Changing a nanobody against EspC

A tryptophan set in a helix, with leucines and charged side chains nearby, marked the site addressed here on EspC, an excreted virulence factor from Streptomyces. The binder was a nanobody of 120 residues. All structures and binding outcomes described here were computed, not measured.

Target sequence: MSTEPEHGGELIPRPQRTPDALRVALARIAPHRLAEMEQQKNEAFALAAEHDTLGPLHGWMNLWAREVEVEWRYDLSARRRAALDTLHHTSDRADPAFRAAMDELHAVEDEATRAVSG

Starting nanobody: QLQLVESGGGLVQAGGSLRLSCTASGRTGGMGWFRQGPGKEREFVARISSSGGIMYYADSVKGRFTISRDNAKNTLYLQMNSLKSEDTAVYYCAAGAFPNSLGEDDFYSWGKGTRVTVSS

Predicted complex (target, then binder):
């Protein structure tokens, strides 16, 4: 039984924070999300043009750098799946399990953010 | 252009409650509340996913504030209970384009703010 963190490093190194590198990485580690990523890039471009601002493009890059990191880090993606499953099966929002699952999702997101910021 | 209009601010006694609303002119992804107190930098208060199912709060407001949204009305809410003088600020609504717009840099549309003053 392996106790080491699992990540996409055996398939690819951690991608550079560029649109092309993120797309290539996502194609290798979570190809089912490519259409979502590309659709959202097209939406960001349309919004940037409509509003005469780069904000949507910066938002897209920040979001997908973080999403690719979670998918690239199998320990993070497993933690996120488990937390989302708990939320799906917990109908009472006052249940401590619901709160714990929310905190876990935020912890995963914070960890991914730190990894891609640094 | 996406427009966000906050309302519900006002003057309230310490220990009191207020409910802020933010109505969006169209579809929004993740949304959040931020605030800027006198002489301070703008700071994160709370954020919520596009579905309303995932929420996150700054430590300073946990247990006192509740973020929620009504997607049928394109409206974001912040229920503020047990208000303290330190909560005095202009509160800003923010929206991103995507379901997982959760970081401050992920938000591209901002309201003009609603003022909350908590008197002691």
């Amino acid at each position: 039984m392996s106790t080491e963190p699992e990540h996409g490093g055996e398939l690819i190194p951690r991608p550079q924070r560029t649109p092309d590198a993120l797309r290539v990485a996502l194609a290798r580690i979570a190809p089912h999300r490519l259409a979502e990523m590309e659709q959202q890039k097209n939406e960001a471009f349309a919004l940037a043009a409509e509003h005469d601002t780069l904000g949507p493009l910066h938002g897209w890059m920040n979001l997908w750098a973080r999403e690719v990191e979670v998918e690239w880090r199998y320990d993070l993606s497993a933690r996120r799946r488990a937390a989302l499953d708990t939320l799906h099966h917990t109908s009472d929002r006052a249940d401590p399990a619901f709160r714990a699952a929310m905190d876990e999702l935020h912890a995963v997101e914070d960890e991914a953010t730190r990894a891609v910021s640094g | 252009q996406l427009q966000l209009v906050e309302s519900g601010g006002g003057l309230v006694q310490a220990g009191g409650s207020l409910r802020l609303s933010c109505t969006a002119s169209g579809r929004t992804g993740g949304m959040g509340w931020f605030r800027q107190g006198p002489g301070k930098e703008r700071e994160f208060v709370a954020r919520i996913s596009s579905s309303g199912g995932i929420m996150y709060y700054a430590d300073s407001v946990k247990g006192r504030f509740t973020i929620s949204r009504d997607n049928a009305k394109n409206t974001l809410y912040l229920q503020m209970n047990s208000l303290k003088s330190e909560d005095t600020a202009v509160y800003y609504c923010a929206a991103g384009a995507f379901p997982n717009s959760l970081g401050e840099d992920d938000f591209y549309s901002w309201g003009k703010g609603t003022r909350v003053t908590v008197s002691s």

Residues are numbered sequentially along each chain, not by an antibody scheme. The tryptophan was target Trp60, and binder Phe98 lay against it. Elsewhere, binder Gln1 and Tyr108 met target His51, Gly55 and Pro56, while binder residues 54 to 56 met target Met102, Leu105 and His106. Salt bridges joined binder Asp106 to target Arg66 and binder Arg47 to target Glu109. In each round a script changed the running best, initially this starting design.

Round 1 tried Phe98→Thr/Asp106→Tyr. The phenylalanine had packed against target Gln40, Ala44, Trp60 and Leu63, and the aspartate had paired with target Arg66. The changes weakened predicted affinity, and the variant could not be placed reliably. Losing a large hydrophobic ring and a salt bridge together was a plausible cause, though their shares could not be separated.

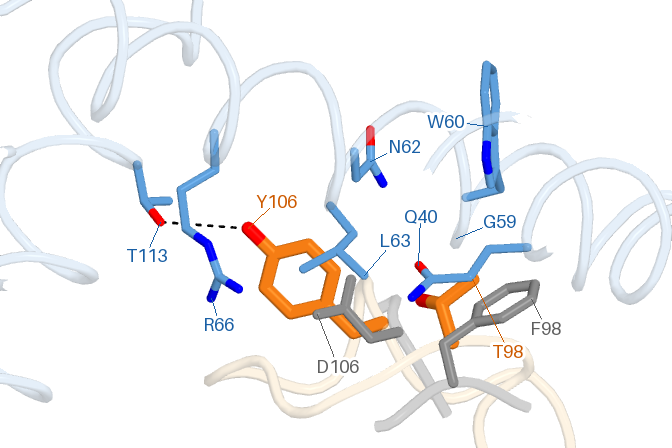
Phe98→Thr/Asp106→Tyr near target Gln40, Trp60, Leu63 and Arg66, with old side chains gray, new ones orange and target residues blue. Throughout, dashed lines are the polar contacts of just the one model drawn; the description keeps to bonds found in a majority of the models.

Round 2 tried Met55→Thr/Leu102→Tyr. Met55 had made a backbone hydrogen bond to target His106, while Leu102 had only grazed target Arg66 and Glu109. In silico, affinity was on par with the running best, and neither change was kept. Threonine preserved the backbone bond. The tyrosine lay against target Arg66, Glu109, Asp110 and Thr113 and hydrogen bonded to Asp110, while binder Leu2 and Arg27 gained contact with target His51 and Leu47, respectively. These extra contacts did not explain the unchanged result.

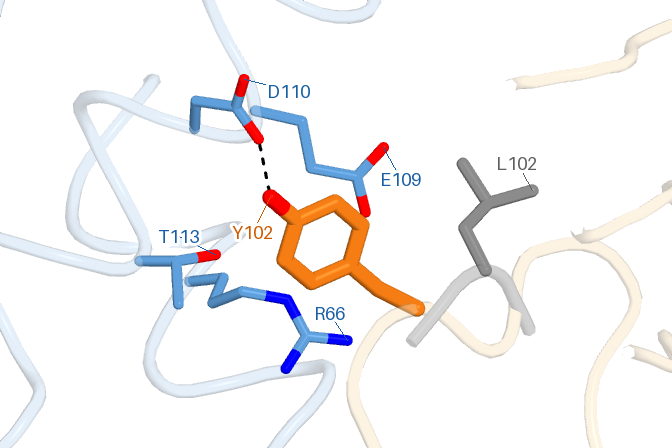
Leu102→Tyr beside target Arg66, Glu109, Asp110 and Thr113.

Round 3 brought Tyr56→Asn/Tyr108→Ala. Tyr56 had rested on target His106, and Tyr108 on target Gly55 and Pro56. These changes in the binder weakened modelled binding, and no dependable pose emerged. Aromatic rings offer broad faces for packing against histidine and proline, which the smaller replacements probably could not supply.

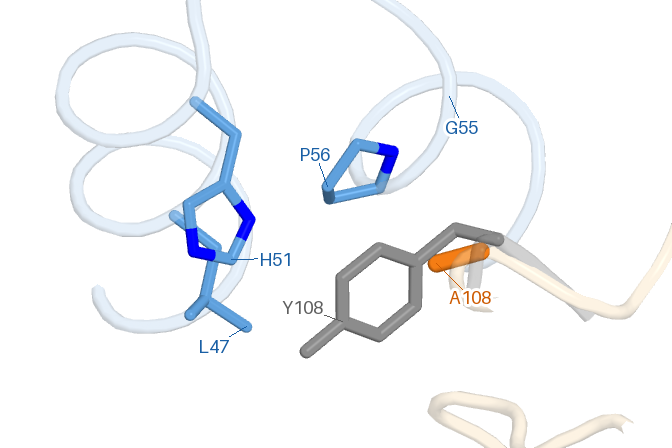
Tyr108→Ala, laid onto the earlier pose, near target Gly55 and Pro56.

Round 4 tested Arg27→Pro/Tyr108→Asn. Arg27 had brushed target Glu43, and Tyr108 had covered target Gly55 and Pro56. The pair was predicted to be detrimental to binding, and its contacts were uncertain. A small polar amide may have been a poor substitute for the ring, although proline could also have distorted the nanobody's first binding loop.

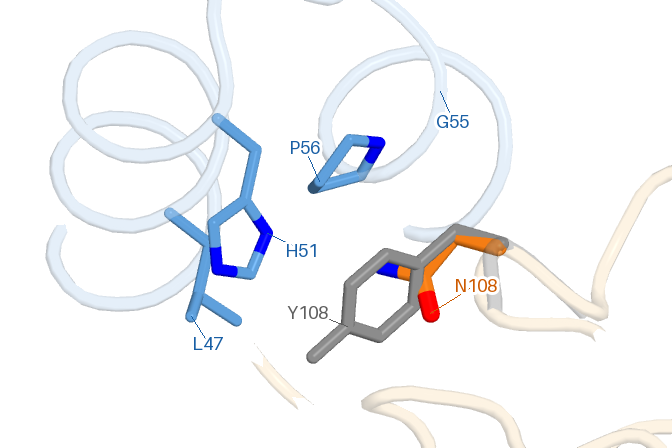
Tyr108→Asn, overlaid on the earlier pose, with target Leu47, His51, Gly55 and Pro56.

Round 5 made Pro99→Phe/Asn100→Leu. Pro99 had made glancing contact with target Gln40, as had Asn100 with target Arg33, Leu63, Arg66 and Glu67. Predicted affinity weakened, with no trustworthy placement. Residues that hardly meet the target can still shape a loop, and these two may have helped position neighbouring binder Phe98.

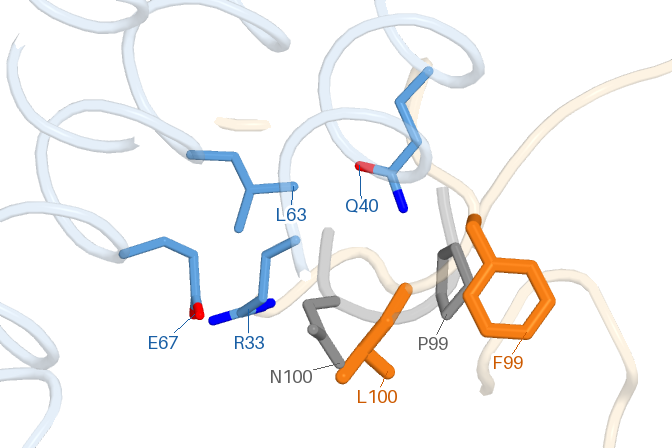
Pro99→Phe/Asn100→Leu among target Arg33, Gln40, Leu63 and Glu67.

Round 6 combined Gly103→Ala/Tyr108→Asn. The glycine had just reached target Arg66, and the tyrosine had lain over target Gly55 and Pro56. Computed affinity declined relative to the running best, and the pose was unresolved. The change shared with round 4 cast suspicion on loss of the ring, without isolating it.

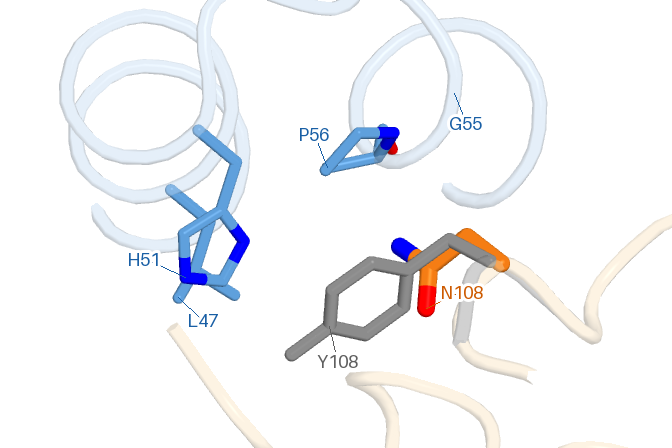
Tyr108→Asn beside target Gly55 and Pro56, superimposed on the earlier pose.

Round 7 tried Arg27→Asn/Leu102→Trp. Both old residues were peripheral, Arg27 skimming target Glu43 and Leu102 skimming target Arg66 and Glu109. The changes left predicted binding about as it was and were not carried forward. These positions seemed tolerant, but without a reliable pose no contacts could be assigned to the new tryptophan.

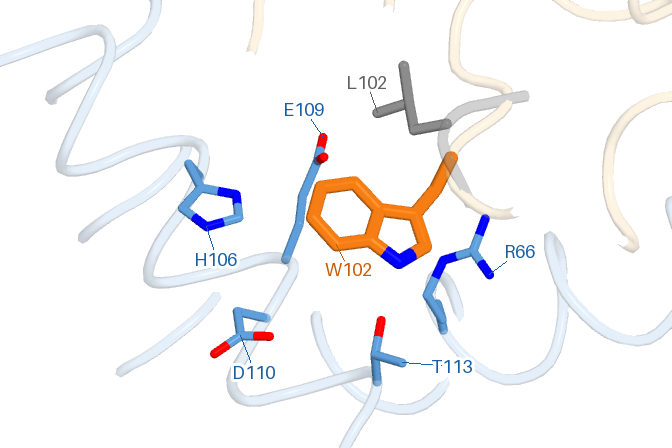
Leu102→Trp near target Arg66, His106, Glu109 and Asp110.

Round 8 introduced Ile54→Val/Phe98→Tyr. Ile54 had packed against target Met102 and Leu105, and Phe98 against the patch around target Trp60. Modelling marked the pair as likely detrimental to binding and gave no firm pose. Even conservative changes can carry costs: the added hydroxyl may have been buried without a partner, or the shorter valine may have loosened its hydrophobic contact.

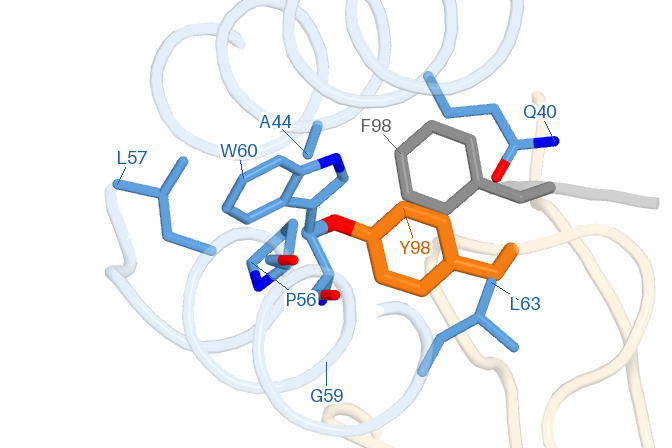
Phe98→Tyr with target Gln40, Ala44, Trp60 and Leu63.

Round 9 tested Asn100→Asp/Asp106→Lys. Asn100 had lightly touched target Arg66, Glu67 and their neighbours, while Asp106 had formed the salt bridge to Arg66. The changes lowered expected affinity, leaving the geometry uncertain. Charge repulsion was a reasonable inference, since lysine put a positive charge where an acid had faced arginine.

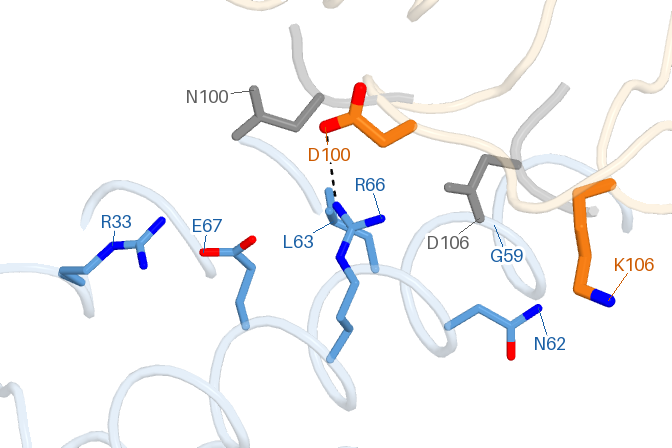
Asn100→Asp/Asp106→Lys near target Arg33, Asn62, Arg66 and Glu67.

Round 10 made Arg47→Gly/Phe98→Ile. Arg47 had paired with target Glu109, and Phe98 had sat against target Trp60 and Leu63. In silico, affinity fell below that of the running best, with no convincing pose. Isoleucine is hydrophobic but branched, so it may have fitted less well than a flat ring. Glycine also removed the ion pair and could have loosened the nanobody framework.

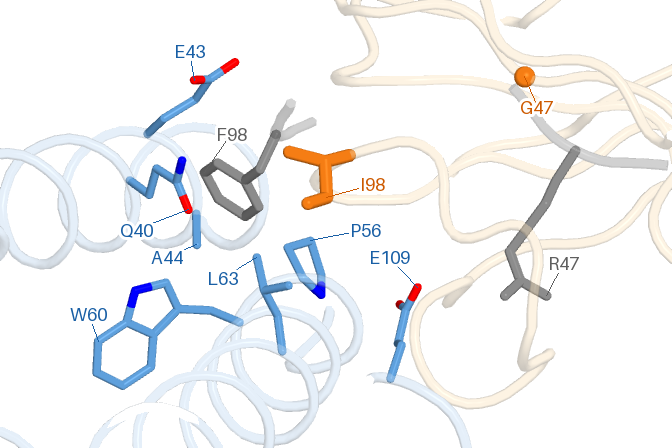
Arg47→Gly/Phe98→Ile with target Gln40, Trp60, Leu63 and Glu109.

Round 11 brought Asn100→Trp/Tyr108→Leu. Asn100 had skirted target Leu63 and nearby charged residues, and Tyr108 had covered target Gly55 and Pro56. These substitutions weakened modelled binding, and the new contacts could not be established. Tryptophan may have been too bulky, or leucine may have lacked the flat face suited to the glycine and proline.

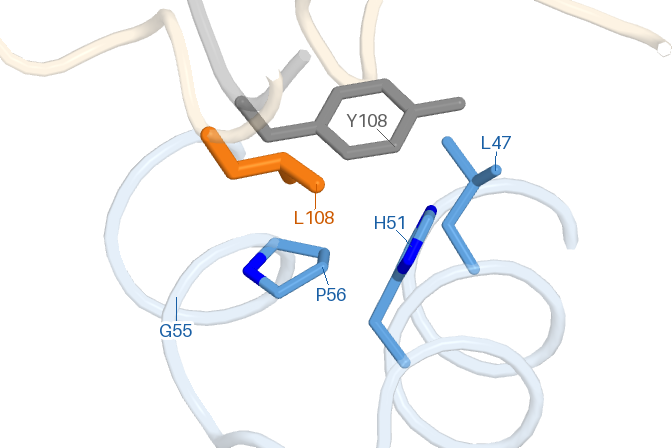
Tyr108→Leu beside target Leu47, His51, Gly55 and Pro56.

Round 12 tried Gly29→Tyr/Asn100→Leu. Gly29 had no consistent contact with the target, and Asn100 only faint ones, including target Arg33 and Glu67. The pair was expected to harm binding, and its placement was unclear. Leucine may have suited those charged surroundings poorly, while replacing glycine could have restricted a loop.

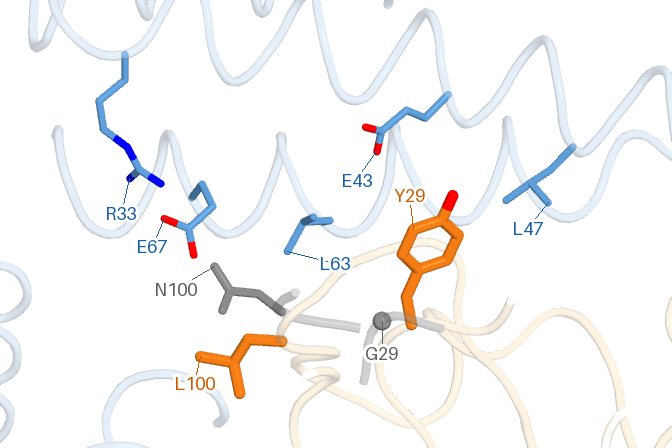
Gly29→Tyr/Asn100→Leu near target Arg33, Glu43, Leu47 and Glu67.

Round 13 combined Phe98→Leu/Asn100→Phe. Phe98 had occupied the patch containing target Trp60 and Leu63, with Asn100 at its edge. Predicted affinity weakened, and no pose was secure. A ring two positions along evidently did not make up for whatever was lost with the original side chains.

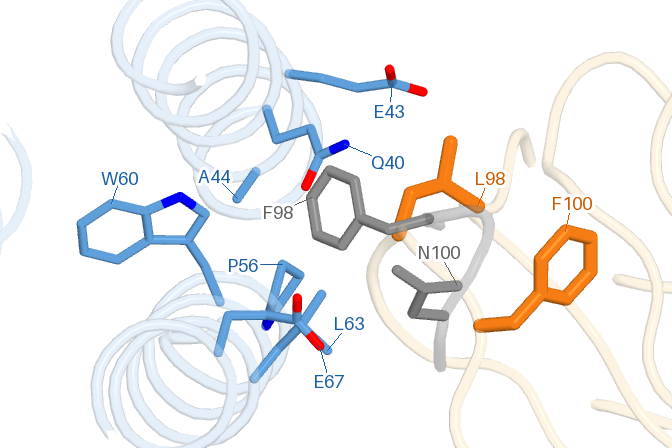
Phe98→Leu/Asn100→Phe among target Gln40, Trp60, Leu63 and Glu67.

Round 14 tested Leu102→Asp/Tyr108→Asn. Leu102 had grazed target Arg66 and Glu109, and Tyr108 had rested on target Gly55 and Pro56. Computed affinity declined against the running best, without a dependable structure. Loss of the ring was again a candidate, though the new acid might also have been repelled by target Glu109.

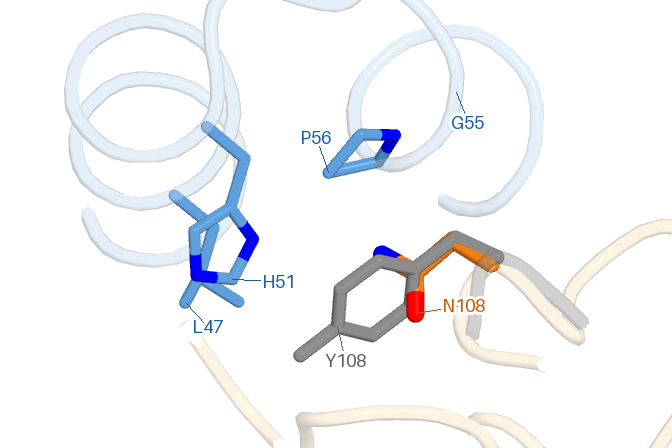
Tyr108→Asn, placed on the earlier pose, near target His51, Gly55 and Pro56.

Round 15 introduced Gly52→Leu/Asn100→Leu. Gly52 had just reached Arg93 in a target loop, and Asn100 had brushed target Arg33, Leu63, Arg66 and Glu67. The two leucines weakened predicted binding and left the pose in doubt. Every variant replacing Asn100 had now fared worse, suggesting a role its light contacts did not reveal, although it was never changed alone.

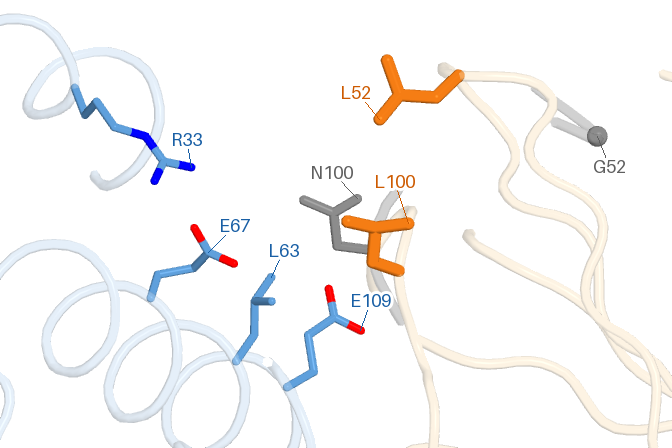
Gly52→Leu/Asn100→Leu with target Arg33, Leu63, Glu67 and Glu109.

Round 16 made Phe98→Val/Tyr108→Leu. The old rings had packed around target Trp60 and Pro56, respectively. The pair was computed to be detrimental to binding and could not be positioned with confidence. Smaller aliphatic side chains probably left one or both surfaces poorly covered.

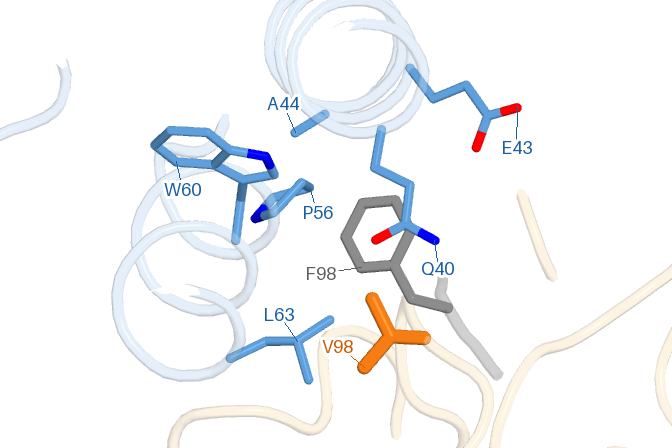
Phe98→Val, laid onto the earlier pose, near target Gln40, Ala44, Trp60 and Leu63.

Round 17 tried Gly103→Tyr/Asp106→Glu. Both old residues had faced target Arg66, the glycine scarcely touching it and the aspartate forming a salt bridge. The changes greatly improved predicted affinity, and this variant became the running best. Tyr103 packed against target Arg66, Glu109, Asp110 and Thr113, hydrogen bonding to both the side chain and backbone of Asp110. Glu106 kept the salt bridge and also lay against target Asn62 and Leu63. Binder Asp105 gained contact with target Asn62, while binder Arg47 lost its bridge to target Glu109. The ring probably filled unused space, and the longer acid added packing without giving up charge, but neither could be credited alone.

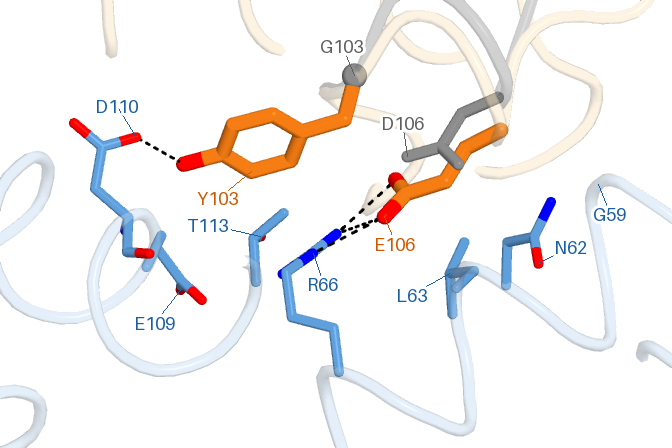
Gly103→Tyr/Asp106→Glu with target Asn62, Leu63, Arg66, Glu109 and Asp110.

Round 18 applied Leu102→Tyr/Tyr108→Phe to that design. Leu102 had only brushed target Arg66, and Tyr108 had still covered target Gly55 and Pro56. In silico, affinity improved over the running best, and both changes were kept. Tyr102 packed against target His106 and hydrogen bonded to it. Phe108 retained the old packing, suggesting that this contact needed no hydroxyl. Binder Ile54 gained target Leu87, and binder Asp105 formed a salt bridge with target Arg66. Backbone hydrogen bonds were lost between binder Asn100 and target Arg66 and between binder Tyr103 and target Asp110. Tyr102 had made different contacts in round 2, with no net gain, so the benefit here may have come from its new neighbour Tyr103 redirecting it, from Phe108, or from both.

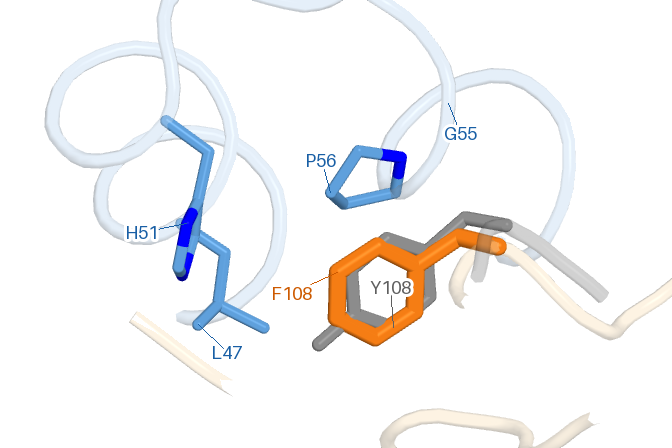
Tyr108→Phe beside target Leu47, His51, Gly55 and Pro56.

The best design overall thus carried Leu102→Tyr/Gly103→Tyr/Asp106→Glu/Tyr108→Phe, all in the third binding loop. It was predicted to bind far better than the start, with moderate confidence in its modelled interface.

Final nanobody: QLQLVESGGGLVQAGGSLRLSCTASGRTGGMGWFRQGPGKEREFVARISSSGGIMYYADSVKGRFTISRDNAKNTLYLQMNSLKSEDTAVYYCAAGAFPNSYYEDEFFSWGKGTRVTVSS

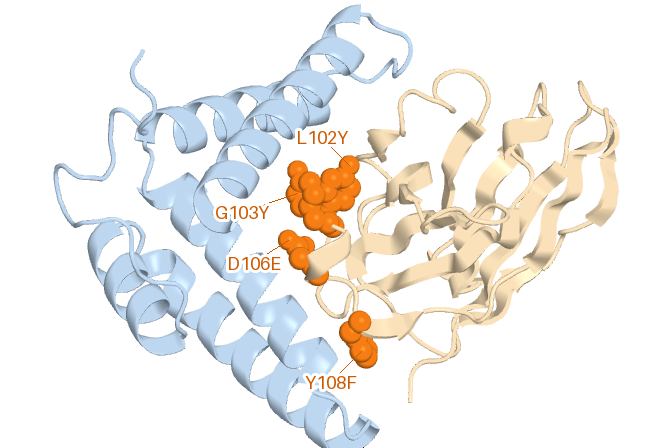
The whole final complex, with the target pale blue, the binder pale orange and side chains that differ from the start as orange spheres.

The predictions favored aromatic packing combined with acids around target Arg66. Binder Phe98 covered target Gln40, Ala44, Trp60 and Leu63, and a phenylalanine or tyrosine at binder position 108 covered target Gly55 and Pro56. Binder Asp105 and Glu106 both paired with Arg66, while binder Tyr103 lay against that arginine and target Glu109. Binder Tyr56 and Tyr102 met target His106, and hydrophobic binder Ile54 met target Leu87, Met102 and Leu105. Polar contacts completed the interface, with binder Asn100 hydrogen bonding to target Gln40 and binder Gln1 to target Glu50.

The predictions disfavored variants that replaced binder Phe98, even with tyrosine, removed the ring at 108, replaced Asn100 or gave up the negative charge at 106. Because changes always came in pairs, these were patterns rather than isolated effects. Taken together, they favored keeping both aromatic anchors, the small amide and the acid, and adding tyrosines where the loop had scarcely reached the target.